Engineer: A phenylalanine is the lone aromatic residue in this mostly helical, acid-rich site on a YgaB family protein from Bacillus alveayuensis.

The target is: MQSRFDQLVREQLATMEKLLFIQGEMERCQQLQTLLQDDEMIQEVESQISEMRQQLHNIQKTFERQTEEVIKTYQLEHI

The starting antibody Fv is: VH: EVQLQQSGPELEKPGASVKISCKASGYDFSYYAMNWVKQSNGKSLEWIGNIIPLVDLISYNQKFKGRATLTVDKSSSTAYMQLKSLTSEDSAVYYCARADRFSQTFDYWGQGTTLTVSS VL: DIQMTQSPASLSASVGETVTITCRASKNIDNLLAWYQQKQGKSPQLLVYNANNLAEGVPSRFSGSGSGTQFSLKINSLQPEDFGSYYCQHTSMRRTTFGGGTKLEIK

Folding the sequences together gives this model.
Amino acid sequence: MQSRFDQLVREQLATMEKLLFIQGEMERCQQLQTLLQDDEMIQEVESQISEMRQQLHNIQKTFERQTEEVIKTYQLEHI
Amino acid sequence: EVQLQQSGPELEKPGASVKISCKASGYDFSYYAMNWVKQSNGKSLEWIGNIIPLVDLISYNQKFKGRATLTVDKSSSTAYMQLKSLTSEDSAVYYCARADRFSQTFDYWGQGTTLTVSS
Amino acid sequence: DIQMTQSPASLSASVGETVTITCRASKNIDNLLAWYQQKQGKSPQLLVYNANNLAEGVPSRFSGSGSGTQFSLKINSLQPEDFGSYYCQHTSMRRTTFGGGTKLEIK
């Protein structure tokens, strides 16, 4: 049987994957933005970056909660 | 080989809903935006919206917002487009298409799904 | 939203001729433009990305040019397999729009 600790760690790793993906996409948009010359296109890309920044914040909060759960579960299973 | 396989033709009445599927294979489904495109009368192309499966990040064309719903089932690598409150103007061919991560161009397309809405 | 105006709407040409299709954006879109080919009864296929880069496997007789608001697709020495419809697209992560299309028919 797979332990509750192992399950929580896998969920945490899946959340980390999402964090890294969003960070990578934001970096790509920031790089595109440096190549654009039109102010309206720059603002359009900035709007996309802002949306991704909000998603990143939400995923970071999930990661923090999962980290707390992992620590608590480790302490219960290894005391 | 990348492939996008869409569900078969649909015949519906005005006011009904329809859900079209697009099964992906040959690439990592979660990491690429899946786009939906309407083609009316074999001619004009309209973007409906897209979804990034890994993070459920969804964008809609305002024309379809509120009527179209984009979802994914990551375990089956399948994207879905649901369209509600159908009218005869929704009769068209609908495509799914994968967007390249850098250029945002649609490098692979499904075979298309014909929707006919008639009373 | 950025509107894409494509011309001509239809075009008749003979094998071996050179044709040019144009696309105008309502706003400056830099090089964020793609071209697609759609043969009768088939799905669209990517020809050009970022205005002037040929997609994998596309013959060199196709070329894209332009930036800002004016773009062109040129087909040199037309072949029988080139007849069909062509579409331009403003490429964007959040919102994208297509031109009205150009039907290229054999004369």

Analyst: H: and L: mark the heavy and light chains, each numbered sequentially; unprefixed residues are the target's. Every structure and outcome here is computed from modelled interfaces, not measured.

Engineer: In the first trial, L:K27 pairs with E40, while L:R95 has no steady contact. Is L:K27→R + L:R95→K likely to harm binding?

Analyst: No, likely beneficial, and it becomes the incumbent. L:R27 forms salt bridges with both D38 and E40, and L:K95 with E44. Better charge pairing probably helps, though neither mutation is isolated.

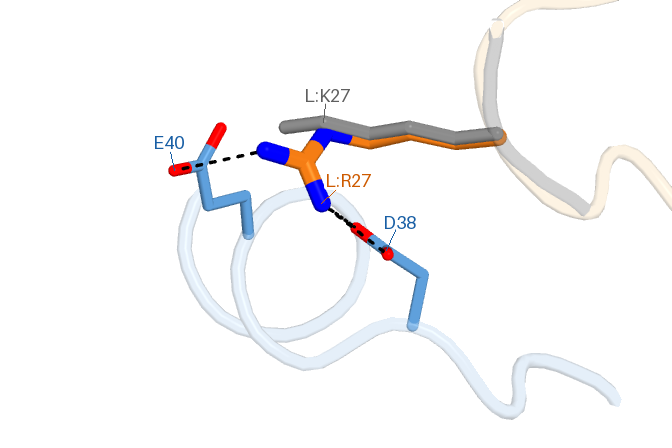
L:K27→R beside D38 and E40, with the old binder overlaid on the new pose, the old side chain gray, the new orange and target residues blue. Dashes in these pictures mark polar contacts in a single prediction; only those that persist from model to model count as bonds in the text.

Engineer: L:R94, in CDR-L3, now rests on Q48 and pairs with E51. How's binding affected by L:R94→L?

Analyst: Very negatively, in the prediction. Leucine keeps the Q48 contact but cannot form the salt bridge, the likely cost.

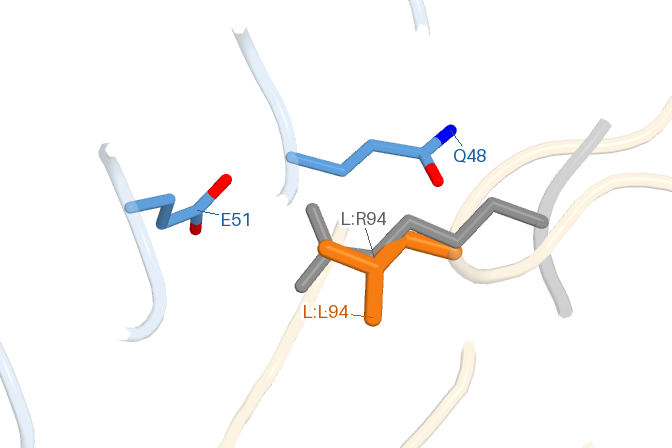
L:R94→L with Q48 and E51.

Engineer: H:Y31 lies against E17 and F21, hydrogen-bonding to E17; L:I29 grazes M41. Is H:Y31→W + L:I29→V predicted to strengthen or weaken binding?

Analyst: To weaken it greatly. Tryptophan keeps tyrosine's contacts, valine slips off M41, and H:D28 nears the similarly charged E17. These modest changes don't clearly explain the drop.

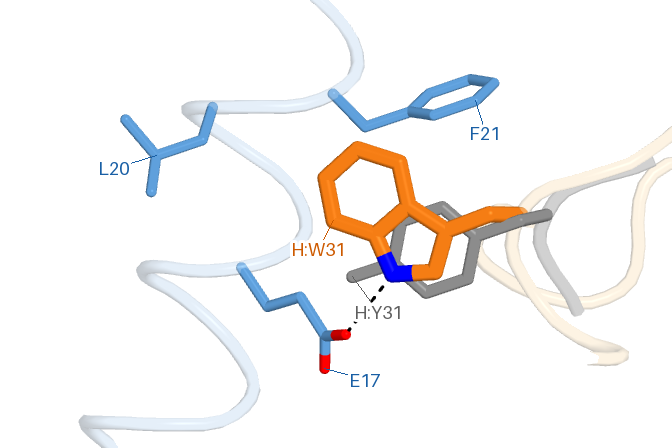
H:Y31→W with E17, L20 and F21.

Engineer: L:K95 lies against E44 in a salt bridge. Does L:K95→Y hurt binding?

Analyst: Yes, it is predicted to hurt badly. Tyrosine only brushes E44 and Q48, and the pose shifts, loosening contacts with E17, L32 and E40. A neutral ring seems a poor substitute for a cation here.

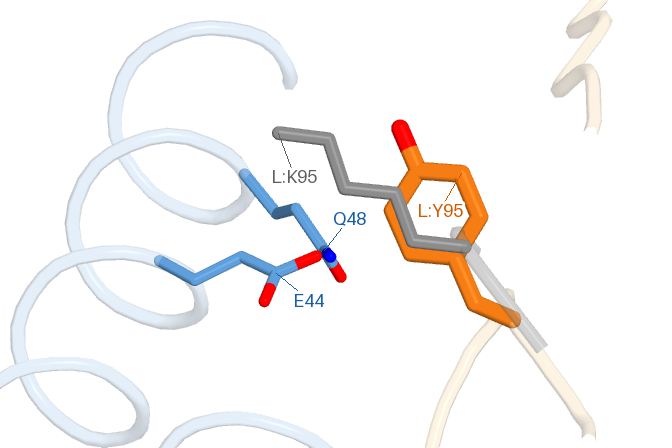
L:K95→Y with E44 and Q48.

Engineer: H:Y31 hydrogen-bonds to E17, and H:R101 skims R28. Evaluate H:Y31→F + H:R101→H: better, worse or equivalent?

Analyst: A far worse predicted binder, with no reliable pose to inspect. Phenylalanine lacks the bonding hydroxyl, and histidine is shorter than arginine and mostly neutral; either could matter.

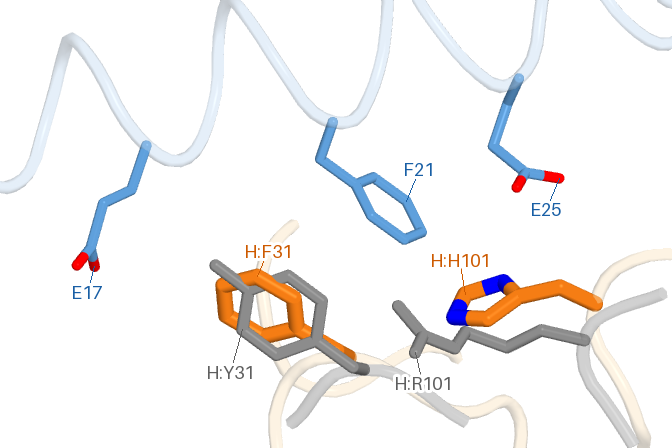
H:Y31→F + H:R101→H with E17, F21 and E25.

Engineer: Should I prioritize L:R94→G, replacing the arginine that contacts Q48 and E51?

Analyst: No, predicted binding falls. Glycine hardly reaches Q48 and, like leucine, loses the salt bridge. The contacts don't explain why it costs less than leucine.

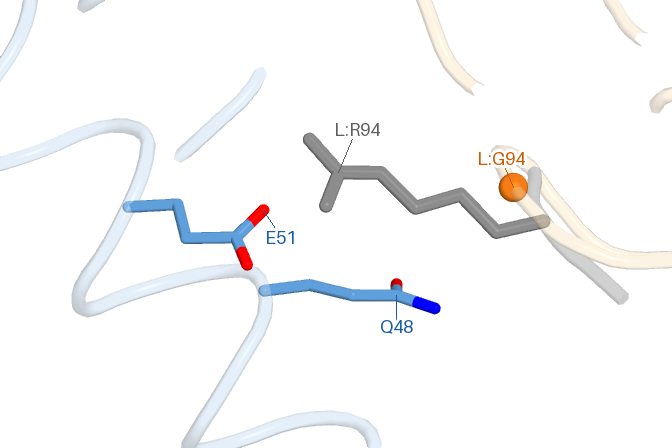
L:R94→G with Q48 and E51.

Engineer: L:N28, in CDR-L1, lightly touches Q37, D38 and M41. Is L:N28→W likely to be harmful?

Analyst: Yes, likely harmful. Tryptophan settles against Q37, but the L:R94 bridge to E51 disappears, which may outweigh the added packing.

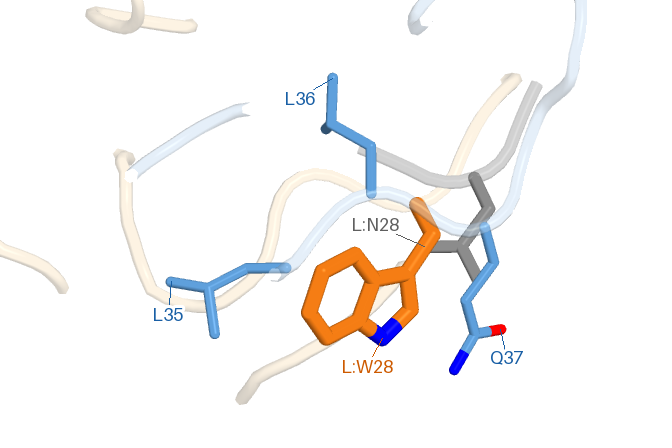
L:N28→W with L35, L36 and Q37.

Engineer: H:D28 has no steady partner, and H:F102, in CDR-H3, grazes R28. How's binding affected by H:D28→S + H:F102→E?

Analyst: Positively, by prediction; this is the new incumbent. H:E102 forms a salt bridge with R28, while H:S28 makes no lasting contact. The bridge is a plausible cause, but shedding an aspartate near an acidic target could contribute.

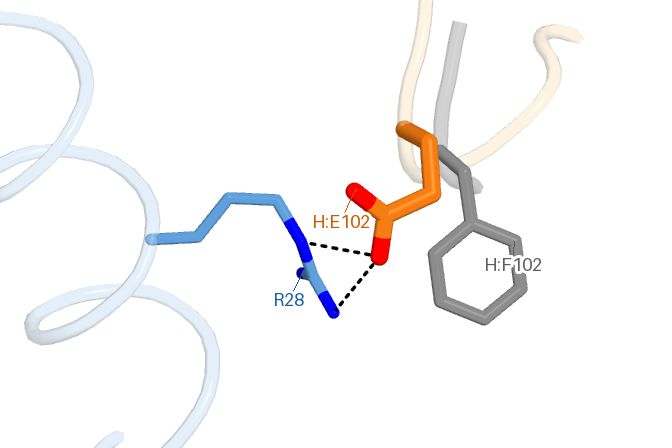
H:F102→E with R28.

Engineer: L:R27 pairs with D38 and E40, and L:R94 with E51. Is L:R27→K + L:R94→L predicted to strengthen or weaken binding?

Analyst: To weaken it sharply. Lysine merely rests on D38 and leucine on Q48, with the salt bridges gone. Leucine alone was already costly, so lysine's share is unclear.

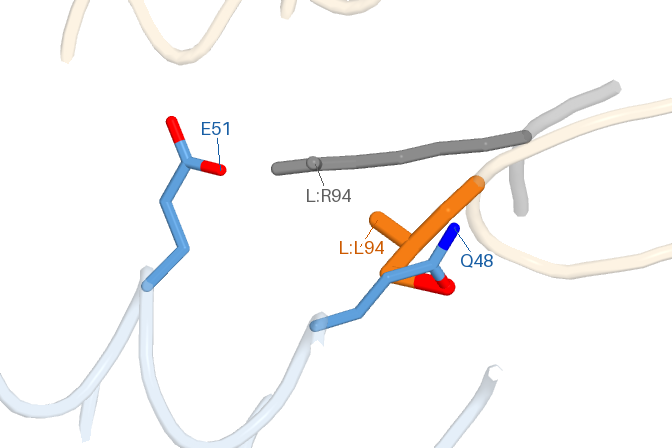
L:R94→L with Q48 and E51.

Engineer: H:V55, in CDR-H2, nestles against K18, F21 and I22, and L:L32 meets the target's L32. Does H:V55→R + L:L32→I hurt binding?

Analyst: Yes, severely in the model, and no trustworthy pose emerges. A long cation probably suits a greasy patch beside K18 poorly, though isoleucine's different branching may also matter.

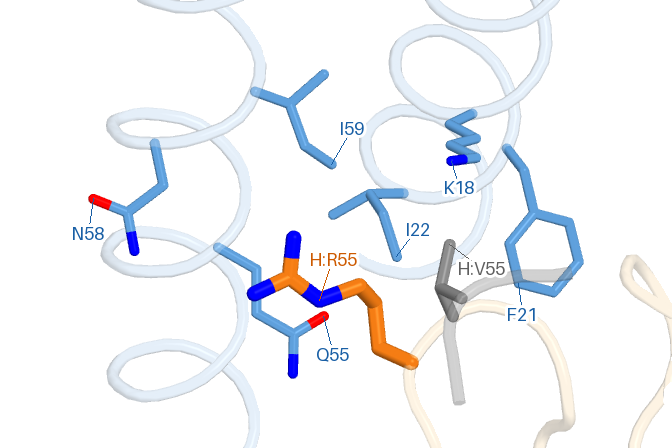
H:V55→R with K18, F21, I22, Q55, N58 and I59.

Engineer: In this incumbent, L:R94 still contacts Q48 and E51. Evaluate L:R94→L alone.

Analyst: A much worse predicted binder. Leucine packs against E44 and Q48, which apparently cannot replace the pairing with E51.

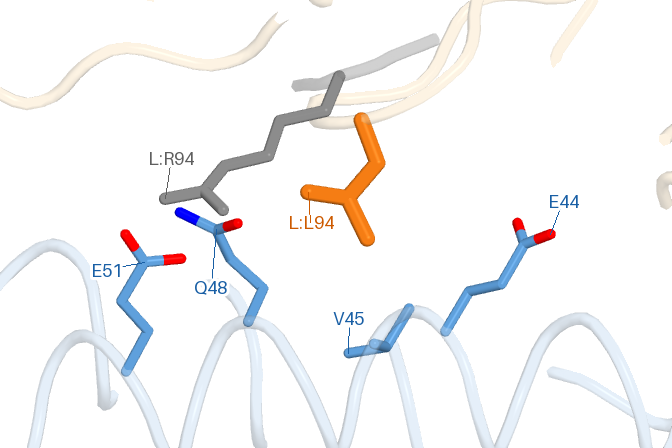
L:R94→L with E44, V45, Q48 and E51.

Engineer: H:E102 pairs with R28, and L:R94 with E51. Should I prioritize H:E102→F + L:R94→L?

Analyst: No, predicted binding falls steeply. Phenylalanine only skims R28, and leucine retains just Q48. Both bridges vanish, but leucine's own penalty obscures the glutamate's worth.

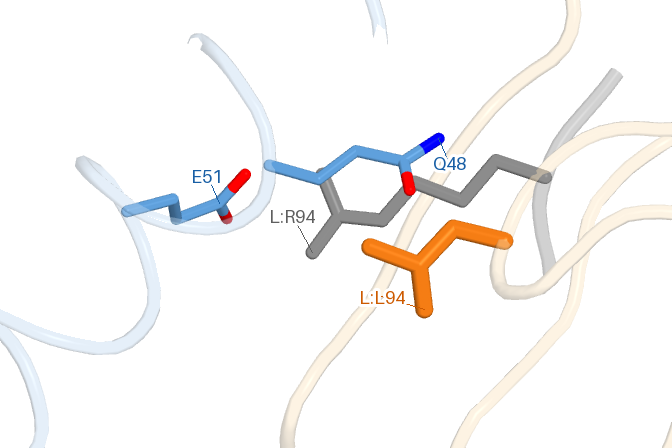
L:R94→L with Q48 and E51.

Engineer: H:L54 covers E17, K18 and F21, while L:R94 holds Q48 and E51. Is H:L54→G + L:R94→L likely to be harmful?

Analyst: Yes, likely very harmful, and the pose is uncertain. Glycine presumably sacrifices packing around F21, on top of the missing arginine.

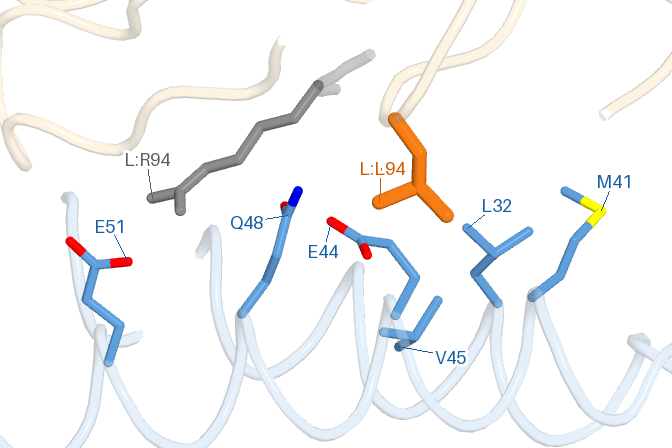
L:R94→L with L32, M41, E44, V45, Q48 and E51.

Engineer: H:L57 leans on E51, and L:N28 brushes Q37, D38 and M41. How's binding affected by H:L57→K + L:N28→M?

Analyst: Negatively, as modelled. Lysine hardly touches E51, methionine rests on D38, and L:H90 leaves M41. Lost packing may be responsible; placing a cation near an acid doesn't guarantee a salt bridge.

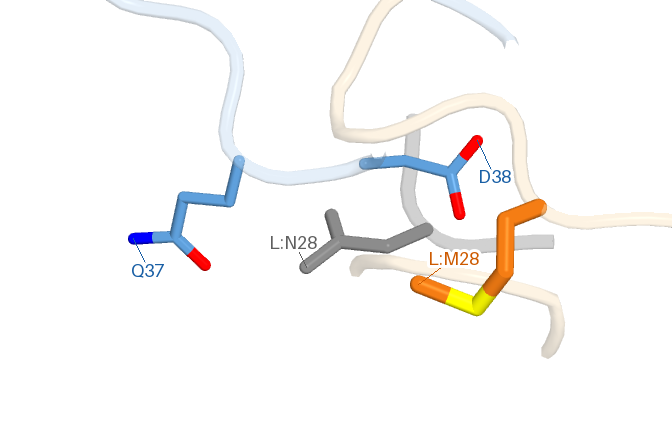
L:N28→M with Q37 and D38.

Engineer: L:S92, in CDR-L3, just grazes Q48. Is L:S92→L predicted to strengthen or weaken binding?

Analyst: To strengthen it, so it becomes the incumbent. Leucine packs against L36, M41, E44 and V45, and there is a backbone hydrogen bond to Q48. L:M93 gains contact with L32, though L:H90 loses M41. Leucine probably fills a largely hydrophobic patch that serine left uncovered.

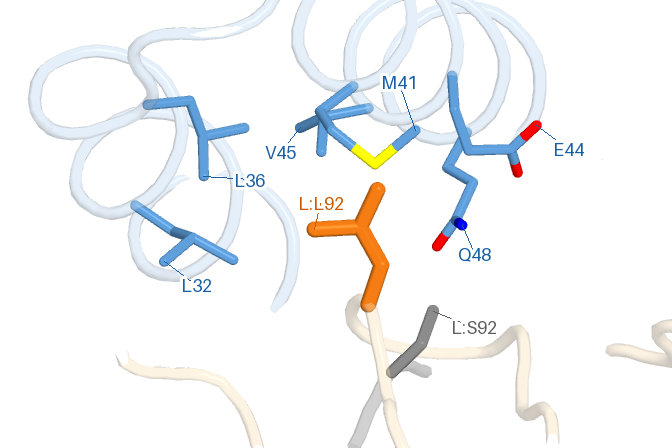
L:S92→L with L32, L36, M41, E44, V45 and Q48.

Engineer: H:L54 covers E17, K18 and F21; L:R94 pairs with E51 and has a backbone hydrogen bond to Q48. Does H:L54→N + L:R94→Y hurt binding?

Analyst: Yes, it is predicted to hurt. Asparagine barely reaches leucine's partners. Tyrosine keeps the backbone bond, hydrogen-bonds to E25 and touches M52, but loses the E51 bridge. Either loss could explain it.

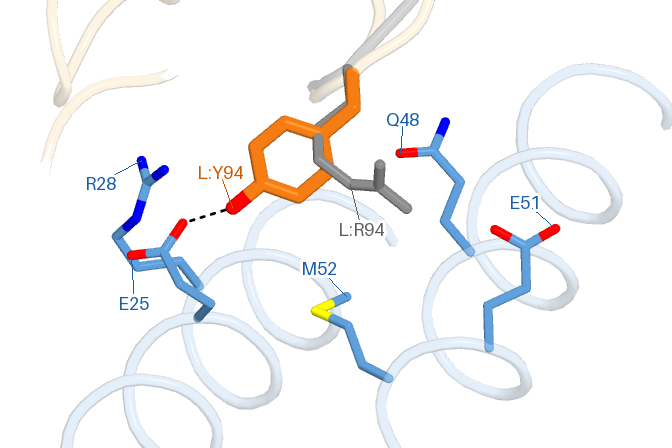
L:R94→Y with E25, R28, Q48, E51 and M52.

Engineer: Which design is best overall?

Analyst: The one carrying L:K27→R + L:R95→K + H:D28→S + H:F102→E + L:S92→L. It is predicted to bind far better than the start, with a confidently modelled interface.

Its sequences are: VH: EVQLQQSGPELEKPGASVKISCKASGYSFSYYAMNWVKQSNGKSLEWIGNIIPLVDLISYNQKFKGRATLTVDKSSSTAYMQLKSLTSEDSAVYYCARADRESQTFDYWGQGTTLTVSS VL: DIQMTQSPASLSASVGETVTITCRASRNIDNLLAWYQQKQGKSPQLLVYNANNLAEGVPSRFSGSGSGTQFSLKINSLQPEDFGSYYCQHTLMRKTTFGGGTKLEIK

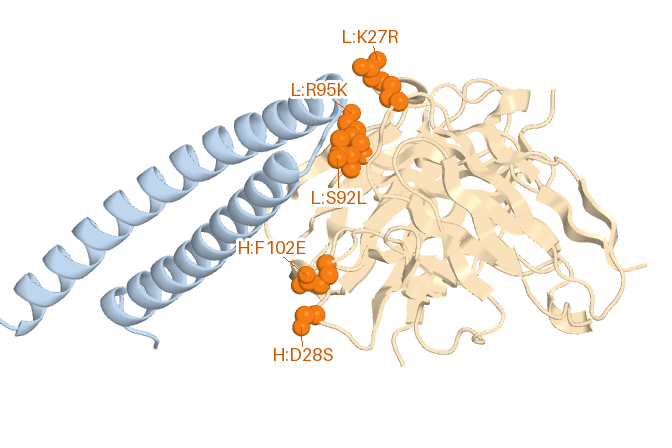
The final complex, target pale blue and binder pale orange, with side chains that differ from the start as orange spheres.

Engineer: What does this target want from a binder?

Analyst: The predictions favor hydrophobic packing supported by matched charges. Around F21 they favor keeping H:Y31, with its hydrogen bond to E17, and the aliphatic H:I52, H:L54 and H:V55, although the evidence comes from contacts and paired mutations. The patch at L36, M41 and V45 suits leucine at L:92.

The favored charges are arginine at L:94 for E51, arginine at L:27 for D38 and E40, arginine at H:101 for E25, and glutamate at H:102 for R28. Lysine beats tyrosine at L:95, though its E44 bridge is absent from the final model.

Above all, the predictions argue against giving up L:R94. They also discourage bulky residues at L:28 and, less certainly, small, polar or charged replacements for the aliphatic residues of CDR-H2.